# Designing a minibinder against an exonuclease domain-containing protein

The target is an exonuclease domain-containing protein from Pseudomonadota.

Target sequence: MSRDTPSPPAILDVEASGFGRDSYPIEVGYVLPDGRARCTLIRPAPGWVHWDPQAEAVHHIPREAVLRHGREVGDVARWLNEELGGLTVYTDGWAHDYPWLSALFEEAGCSWRFKLDSLRSLLDEQEATHWHALKQQVGRELKLERHRASADARLLQSTYLRLKHPP

Starting minibinder: MTKRELRYKMIDIVMDAARKHKLPPELVRELADVIGELFFDDIFLENLKRFANSKNPVVRELYEILKDFYEEWKKSQ

Modelled complex:
């Protein structure tokens, strides 16, 4: 990449108990502009009881795993604020991820210290039209473990860079 | 109806069909992903077209239902 290339976007991805109105986040992951990627399971808050077996079939995270190994909601919110504070962080599923993160921070009782925006805002119409196909290609090339939120975030960042700086 | 409410109604349609017809998880993920891209108004129907010729007849029917639902909503805006 040339020295004049803009910094890669920080990206976030979320897995949840389902996709509907009653769903809640169960895993969050990110990749920073420098390429560092982290993720964590989230222990459901007491009122977070929804569970969709169809969603579990997609993300492969059993409810027992989040109950046993998940971090407390407050700890996760503080951690995200620490790691992402001051950044604009992007997602390709903003319509899903925003409500899930809102549920997390509302339960934690603290405010976001970063901004969440759609990756669409970084793309023109032609780039948006090609996004899905390029994402599939990059995923095959990089052979990422596709089942963790941080791996999905890294895929999105790599796809963005490939789109903006084609070979 | 807001775009957010439209998205949740579309998700309900997909998940109900997935449970009733035991749709493969990868197809469910792909459908949910396209619906989550509703903020790509200019390309939602293009993205949805991937399902128009699915080998799974339930998915082909979902394509038609979701397309018609979106077009009706858009006319009301």
């Amino acid at each position: 990449m040339s020295r004049d290339t803009p910094s890669p976007p920080a990206i976030l991805d979320v897995e949840a108990s389902g996709f509907g109105r009653d769903s809640y986040p169960i895993e969050v992951g990110y990749v920073l502009p420098d390429g560092r990627a982290r993720c964590t399971l989230i222990r459901p808050a007491p009122g977070w009881v929804h569970w969709d077996p169809q969603a579990e079939a997609v993300h492969h995270i059993p409810r027992e795993a989040v109950l046993r190994h998940g971090r407390e909601v407050g700890d996760v919110a503080r951690w995200l604020n620490e790691e992402l504070g001051g950044l604009t962080v992007y997602t390709d599923g903003w319509a899903h991820d925003y409500p899930w993160l809102s549920a997390l921070f509302e339960e934690a009782g603290c405010s976001w210290r970063f901004k969440l925006d759609s990756l669409r805002s970084l793309l023109d119409e032609q780039e948006a039209t090609h996004w899905h196909a390029l994402k599939q290609q990059v995923g095959r090339e990089l052979k990422l473990e596709r089942h963790r939120a941080s791996a999905d975030a890294r895929l999105l960042q790599s796809t963005y860079l490939r789109l903006k700086h084609p070979p | 109806m807001t775009k957010r409410e439209l998205r949740y109604k579309m998700i309900d349609i997909v998940m109900d069909a997935a449970r009733k017809h035991k749709l493969p998880p990868e197809l469910v993920r792909e459908l949910a992903d396209v619906i989550g891209e509703l903020f790509f108004d200019d390309i939602f129907l293009e993205n949805l077209k991937r399902f128009a010729n699915s080998k799974n007849p339930v998915v082909r029917e979902l394509y038609e239902i979701l397309k018609d639902f979106y077009e009706e909503w858009k006319k009301s805006q």

All structures and binding effects described here come from computational prediction, not from measurement.

## 1. L23H+F39E

If L23H+F39E goes ahead, the starting design is predicted to remain the far better binder. The binder's Leu23 only grazes the target's Gln54, but Phe39 rests against the target's Trp94 and Ala95. Putting a charge beside those nonpolar side chains may be costly, though the mutant has no reliable pose to confirm this.

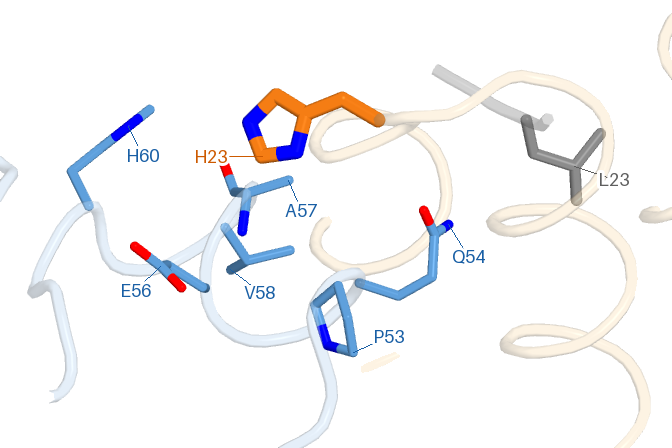
L23H laid onto the earlier pose near the target's Gln54, Ala57 and Val58, with the old side chain gray, the new one orange and target residues blue. In every panel, a dashed line is a polar contact in that particular model; the text counts only contacts that most of the models share.

## 2. R19E+A32M+F39P+R50E

Predicted engagement of the target by R19E+A32M+F39P+R50E wanes sharply, and no dependable complex emerges. Reversing the charge of the binder's Arg19 would turn a salt bridge with the target's Asp52 into a repulsion. The other substitutions disturb residues lying against the target's Phe19 (Ala32), Trp94 and Ala95 (Phe39), and His132 (Arg50), so blame cannot be assigned to just one.

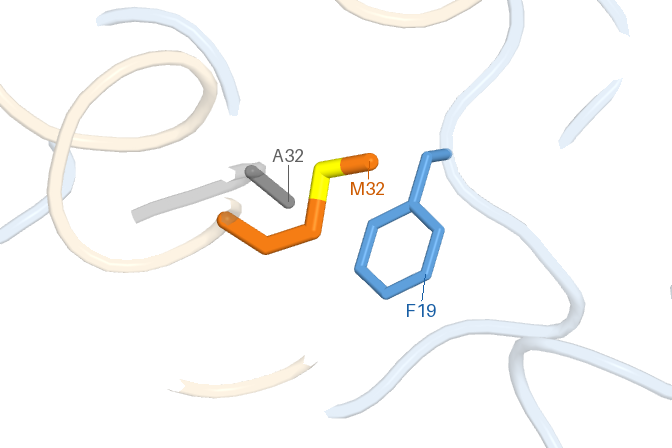
A32M beside the target's Phe19.

## 3. R4M+I11H+R29L+D42N

The modelled affinity of R4M+I11H+R29L+D42N falls steeply, leaving its placement uncertain. The binder's Ile11, in helix 1, sits against the target's Phe19 and His96, where a polar histidine may fit poorly. D42N also removes the charge that pairs with the target's Arg120. Meanwhile, Arg29 touches the target's Val58, and Arg4 hardly reaches its Pro99.

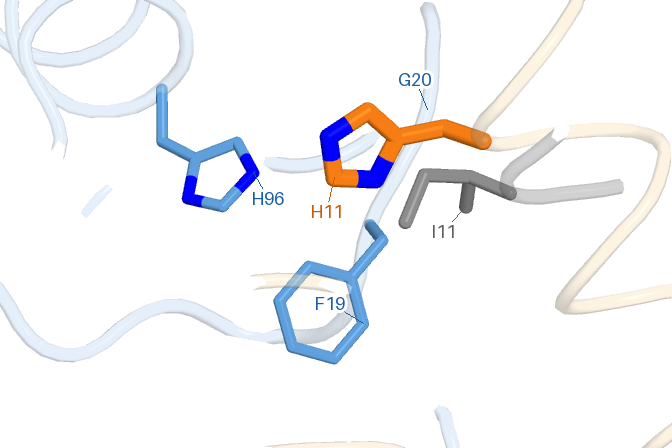
I11H with the target's Phe19, Gly20 and His96.

## 4. A32M+F39Q

If A32M+F39Q is engineered into the binder, the target is expected to find it a tighter partner. Met32, in helix 2, keeps alanine's contact with the target's Phe19 and its backbone hydrogen bond to His96, while offering more nonpolar surface to the aromatic ring. In the loop, Gln39 still touches the target's Trp94 but leaves Ala95.

The binder's Pro25 also gains contact with the target's Val58, and its Asp33 forms a salt bridge with Lys135. Neither substitution can be credited alone, but Met32 is evidently acceptable despite its presence in mutant 2. This becomes the working design.

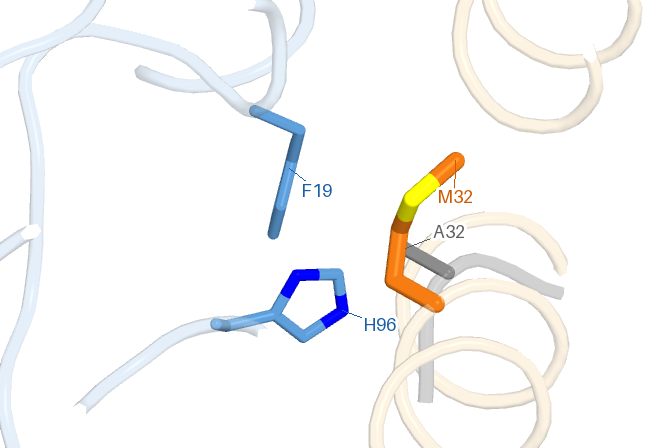
A32M with the target's Phe19 and His96.

## 5. Y8I+V28F

Against the target, Y8I+V28F is predicted to perform far worse than the working design. The binder's Tyr8 lies against the target's Gly20 and Arg21, a stretch of loop that isoleucine may cover less well than a flat ring. Phenylalanine could also be too bulky where Val28 meets the target's Val58. Without a trustworthy pose, both explanations are tentative.

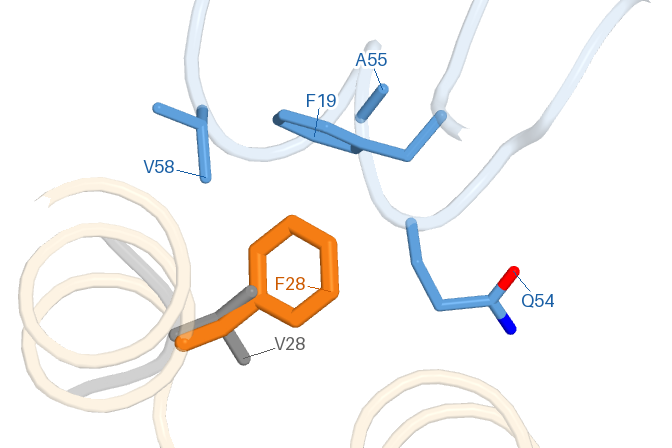
V28F among the target's Phe19, Gln54, Ala55 and Val58.

## 6. R7Y+G36R+Q39L+D42T

With R7Y+G36R+Q39L+D42T, the working design is predicted to stay well ahead, and the mutant finds no convincing pose. The backbone of the binder's Gly36 comes close enough to hydrogen bond with the target's Ala95 and His96, which probably leaves little room for arginine. The other substitutions replace Arg7's hydrogen bonds to those same residues, Gln39's contact with the target's Trp94, and Asp42's salt bridge to its Arg120.

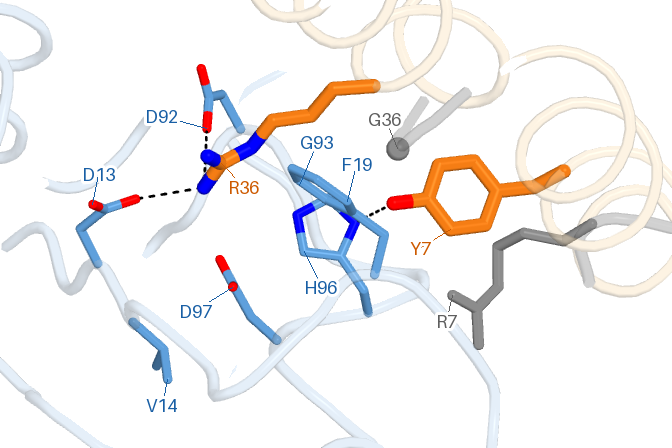
G36R and R7Y near the target's Phe19, Asp92, Gly93, His96 and Asp97.

## 7. R4L+E26S

Modelled engagement of the target by R4L+E26S persists essentially unchanged. Neither binder position holds a steady contact before or after, which probably explains the tolerance. The binder's Ile35 settles against the target's His96 without a clear benefit, and these substitutions are not carried forward.

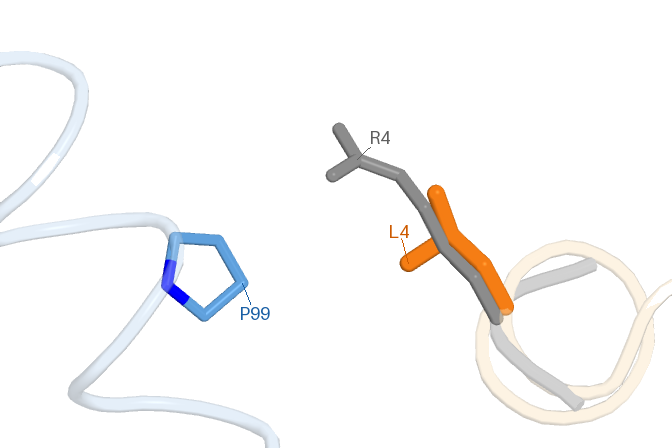
R4L near the target's Pro99.

## 8. P25Q+E37I

The predicted affinity of P25Q+E37I drops greatly, with no well-defined complex. In helix 2 of the binder, Pro25 fits against the target's Ala57 and Val58, a small nonpolar patch that may suit a compact ring better than glutamine. Glu37 touches the target's Asp92 and, in this model of the working design, hydrogen bonds to Ser118. Isoleucine cannot make that bond, and either change could matter.

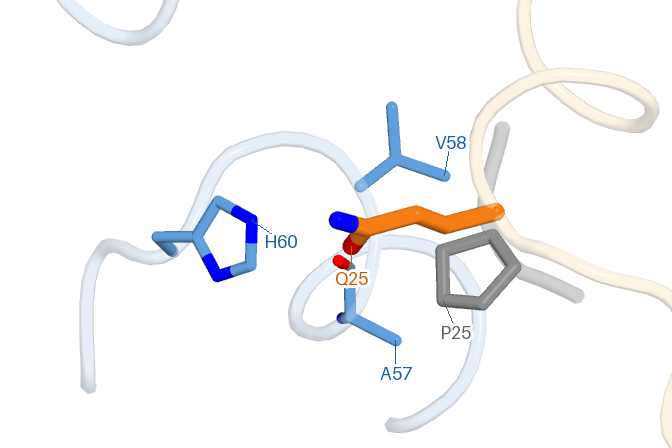
P25Q with the target's Ala57, Val58 and His60.

## 9. R4K+R19Y+I35A+G36A

Given R4K+R19Y+I35A+G36A, the target is expected to find the binder a much looser partner, and the pose is unresolved. Tyrosine cannot preserve the salt bridge from the binder's Arg19 to the target's Asp52. Even alanine's methyl group may obstruct the close approach of Gly36 to the target's Ala95 and His96. Ile35 only brushes those residues, and Arg4 has no lasting contact.

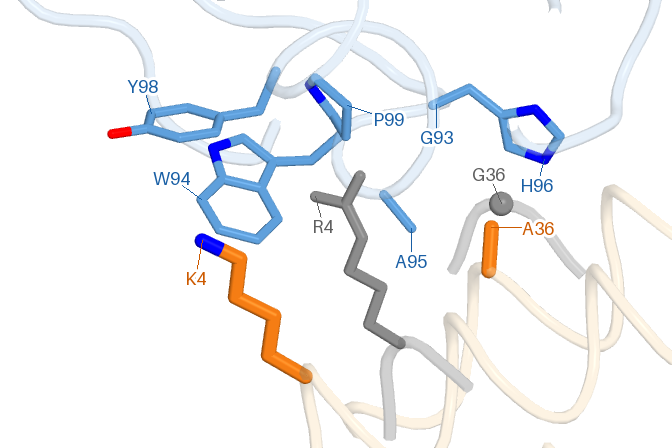
G36A and R4K near the target's Gly93, Trp94, Ala95, His96 and Pro99.

## 10. D12L+D42E

D12L+D42E is computed to perform far worse against the target than the working design, and it docks differently. The binder's Asp42 pairs with the target's Arg120, whereas Glu42 pairs with Arg154 in the new pose. Leu12, replacing an aspartate with no steady contact, just skims the target's Pro62. These contacts do not explain the move, but they show that a salt bridge alone is no sign of a better design.

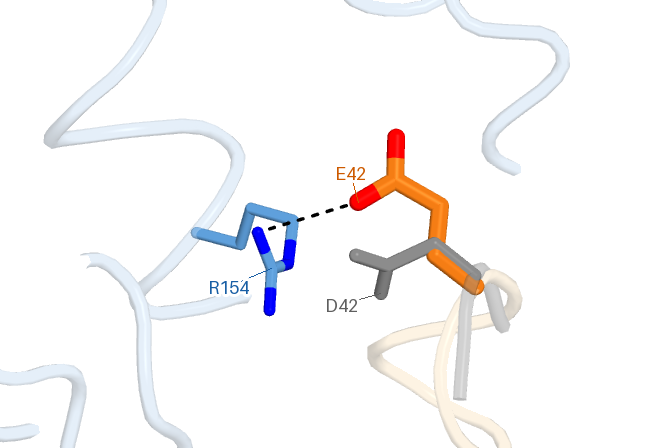
D42E and the target's Arg154, with the earlier binder laid onto the mutant's pose.

## 11. R7V+D68P

If R7V+D68P goes ahead, the working design is predicted to remain much the better binder. Val7 keeps touching the target's Ala95 but gives up arginine's hydrogen bonds to Ala95 and His96. Binder position 68 makes no steady target contact, yet it lies in helix 4, which proline could distort.

Elsewhere, the binder's Gly36 loses its backbone hydrogen bonds, and Asp33 loses its salt bridge to the target's Lys135. New contacts from Arg4 to the target's Pro99, and from Glu37 to its His132 and Lys135, apparently do not compensate.

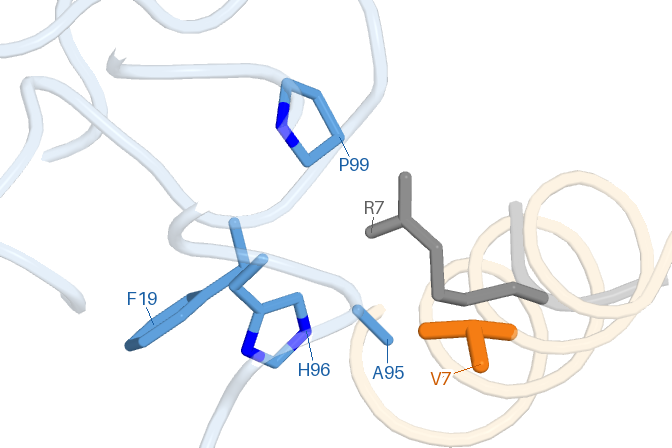
R7V with the target's Phe19, Ala95, His96 and Pro99.

## 12. R7E+Y8E+Q39A+R50Q

Predicted engagement by R7E+Y8E+Q39A+R50Q weakens drastically, and no reliable pose remains. Two neighboring acids replace binder residues that cover the target's Ala95 and His96 (Arg7) and Gly20 and Arg21 (Tyr8). Losing the tyrosine ring is one plausible cost. However, Gln39's contact with the target's Trp94 and Arg50's hydrogen bond to its His132 are also at stake.

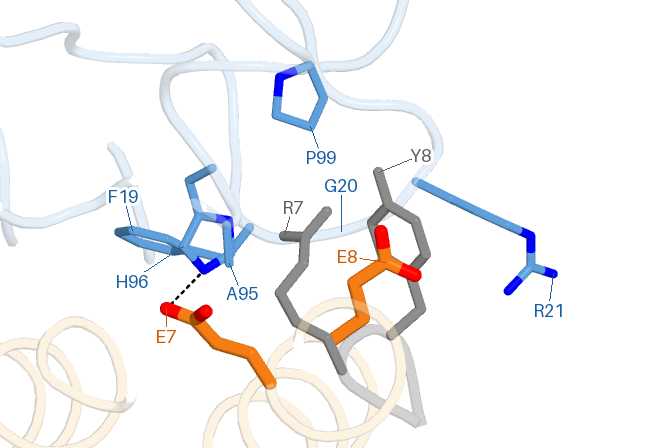
R7E and Y8E near the target's Phe19, Gly20, Arg21, Ala95 and His96.

## 13. R7V+R29K

The predicted affinity of R7V+R29K rises greatly. Val7 again rests on the target's Ala95 without arginine's hydrogen bonds. Lys29 still lies against the target's Val58, but loses Arg29's salt bridge to Glu15 and hydrogen bond to the Val58 backbone. The binder's Val28 also slips off that valine.

The one gain is a backbone hydrogen bond from the binder's Gly36 to the target's Trp94. Smaller side chains may let the helices seat better, although the contacts hardly account for so large an improvement. Since R7V appears here too, D68P becomes the likelier culprit in mutant 11. R7V+R29K joins the working design.

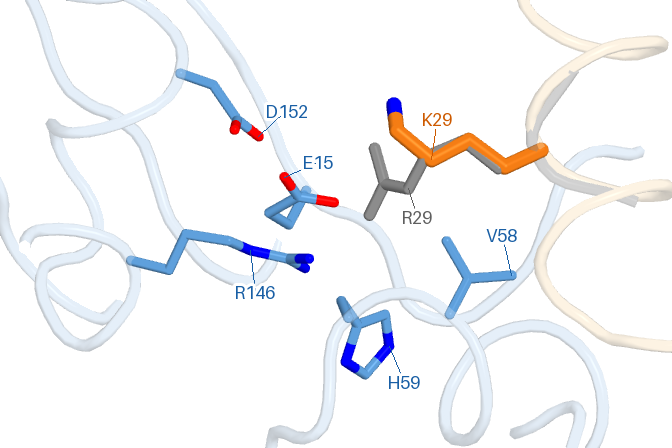
R29K with the target's Glu15, Val58, His59, Arg146 and Asp152.

## 14. M15T+I35P+E37W+I43M

With M15T+I35P+E37W+I43M built in, the target is expected to find a far looser partner, with no settled pose. Threonine probably lacks the reach of the binder's Met15 toward the target's Phe19 and Gln54, and Pro35 could bend helix 2 right beside Gly36. These risks obscure the effects of replacing Glu37, near the target's Asp92, and Ile43, against its Ala128.

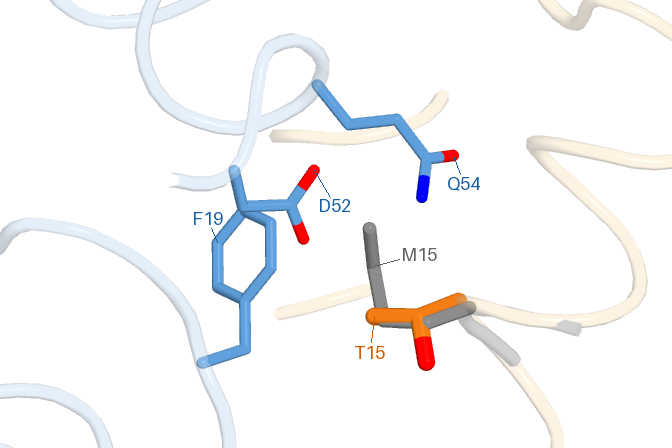
M15T with the target's Phe19, Asp52 and Gln54.

## 15. E5D+V28I+E37F+Q39G

Against the target, E5D+V28I+E37F+Q39G is predicted to perform better than the working design. The binder's Glu37 sits uncomfortably near the like charge of the target's Asp92. Phe37 removes that repulsion and nestles among the target's Asp92, Arg120, Ala128, Trp131 and His132, whose aromatic rings and arginine make good company for a phenyl group.

Asp5 forms a salt bridge with the target's Arg21, where Glu5 had no steady partner. The slightly larger Ile28 restores contact with the target's Val58, while Gly39 gives up its Trp94. The binder's Val34, Glu46 and Arg50 gain contacts with the target's His132, Thr129 and Gln136, respectively, and Phe40 leaves its Ser118. No substitution is tested alone, and all four enter the working design.

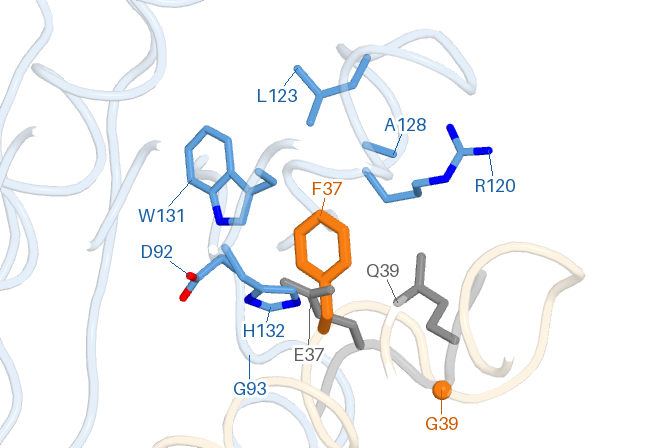
E37F and Q39G near the target's Asp92, Arg120, Ala128, Trp131 and His132.

## 16. R19K+I28A

The R19K+I28A mutant is predicted to bind less well than the working design. Despite keeping the positive charge, Lys19 loses the salt bridge to the target's Asp52 and scarcely reaches Gln54, perhaps for lack of arginine's length and forked tip. Ala28 falls short of the target's Val58. The binder's Met15 also lets go of the target's Phe19 and Gln54, and Ala18 loses its backbone hydrogen bond to Gln54. Neither substitution is kept.

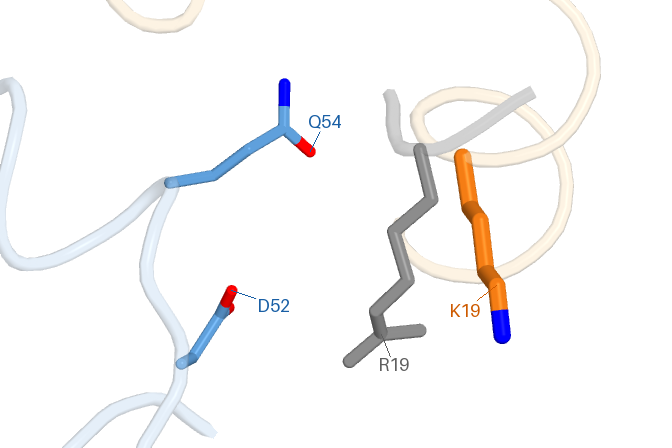
R19K with the target's Asp52 and Gln54.

## The final design

Mutant 15 is the best overall, with a confidently modelled interface and far better predicted binding than the start. It carries E5D+R7V+V28I+R29K+A32M+E37F+F39G.

Final sequence: MTKRDLVYKMIDIVMDAARKHKLPPELIKELMDVIGFLGFDDIFLENLKRFANSKNPVVRELYEILKDFYEEWKKSQ

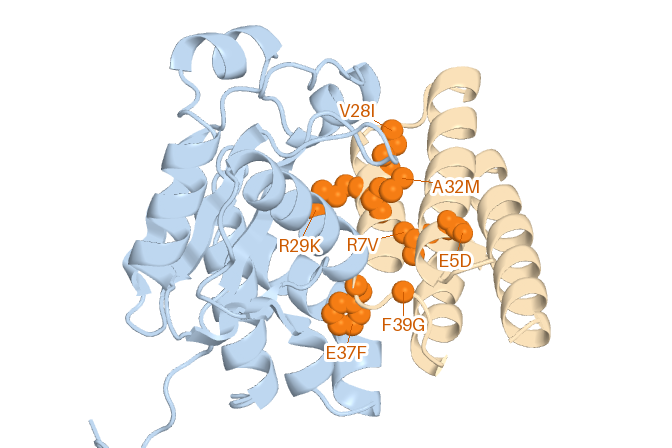
The final complex, with the target pale blue, the binder pale orange and side chains that differ from the start as orange spheres.

## What this target wants from a binder

The predictions favor nonpolar cover for the target's Phe19, supplied by the binder's Ile11, Met15 and Met32. Compact hydrophobic residues, Pro25 and Ile28, suit the target's Val58, and Val7 suffices at its Ala95. The binder's Tyr8 covers the target's Gly20 and Arg21, while Phe37 fills the site around its Trp131 and His132, with Ile43 alongside on Ala128.

The models also favor glycine at binder position 36, whose backbone bonds to the target's Trp94 and Ala95. Complementary charges complete the interface: the binder's Arg19, Asp5, Asp33 and Asp41 pair with the target's Asp52, Arg21, Lys135 and Arg120, respectively. Binder positions 4 and 26 appear tolerant, and position 39 needs no large side chain.

The predictions argue against adding a side chain at binder position 36, replacing Arg19 or Asp42, removing the Tyr8 ring, making position 28 very small or very large, and introducing proline within a helix. Because every substitution comes with others, these preferences remain inferences from combinations.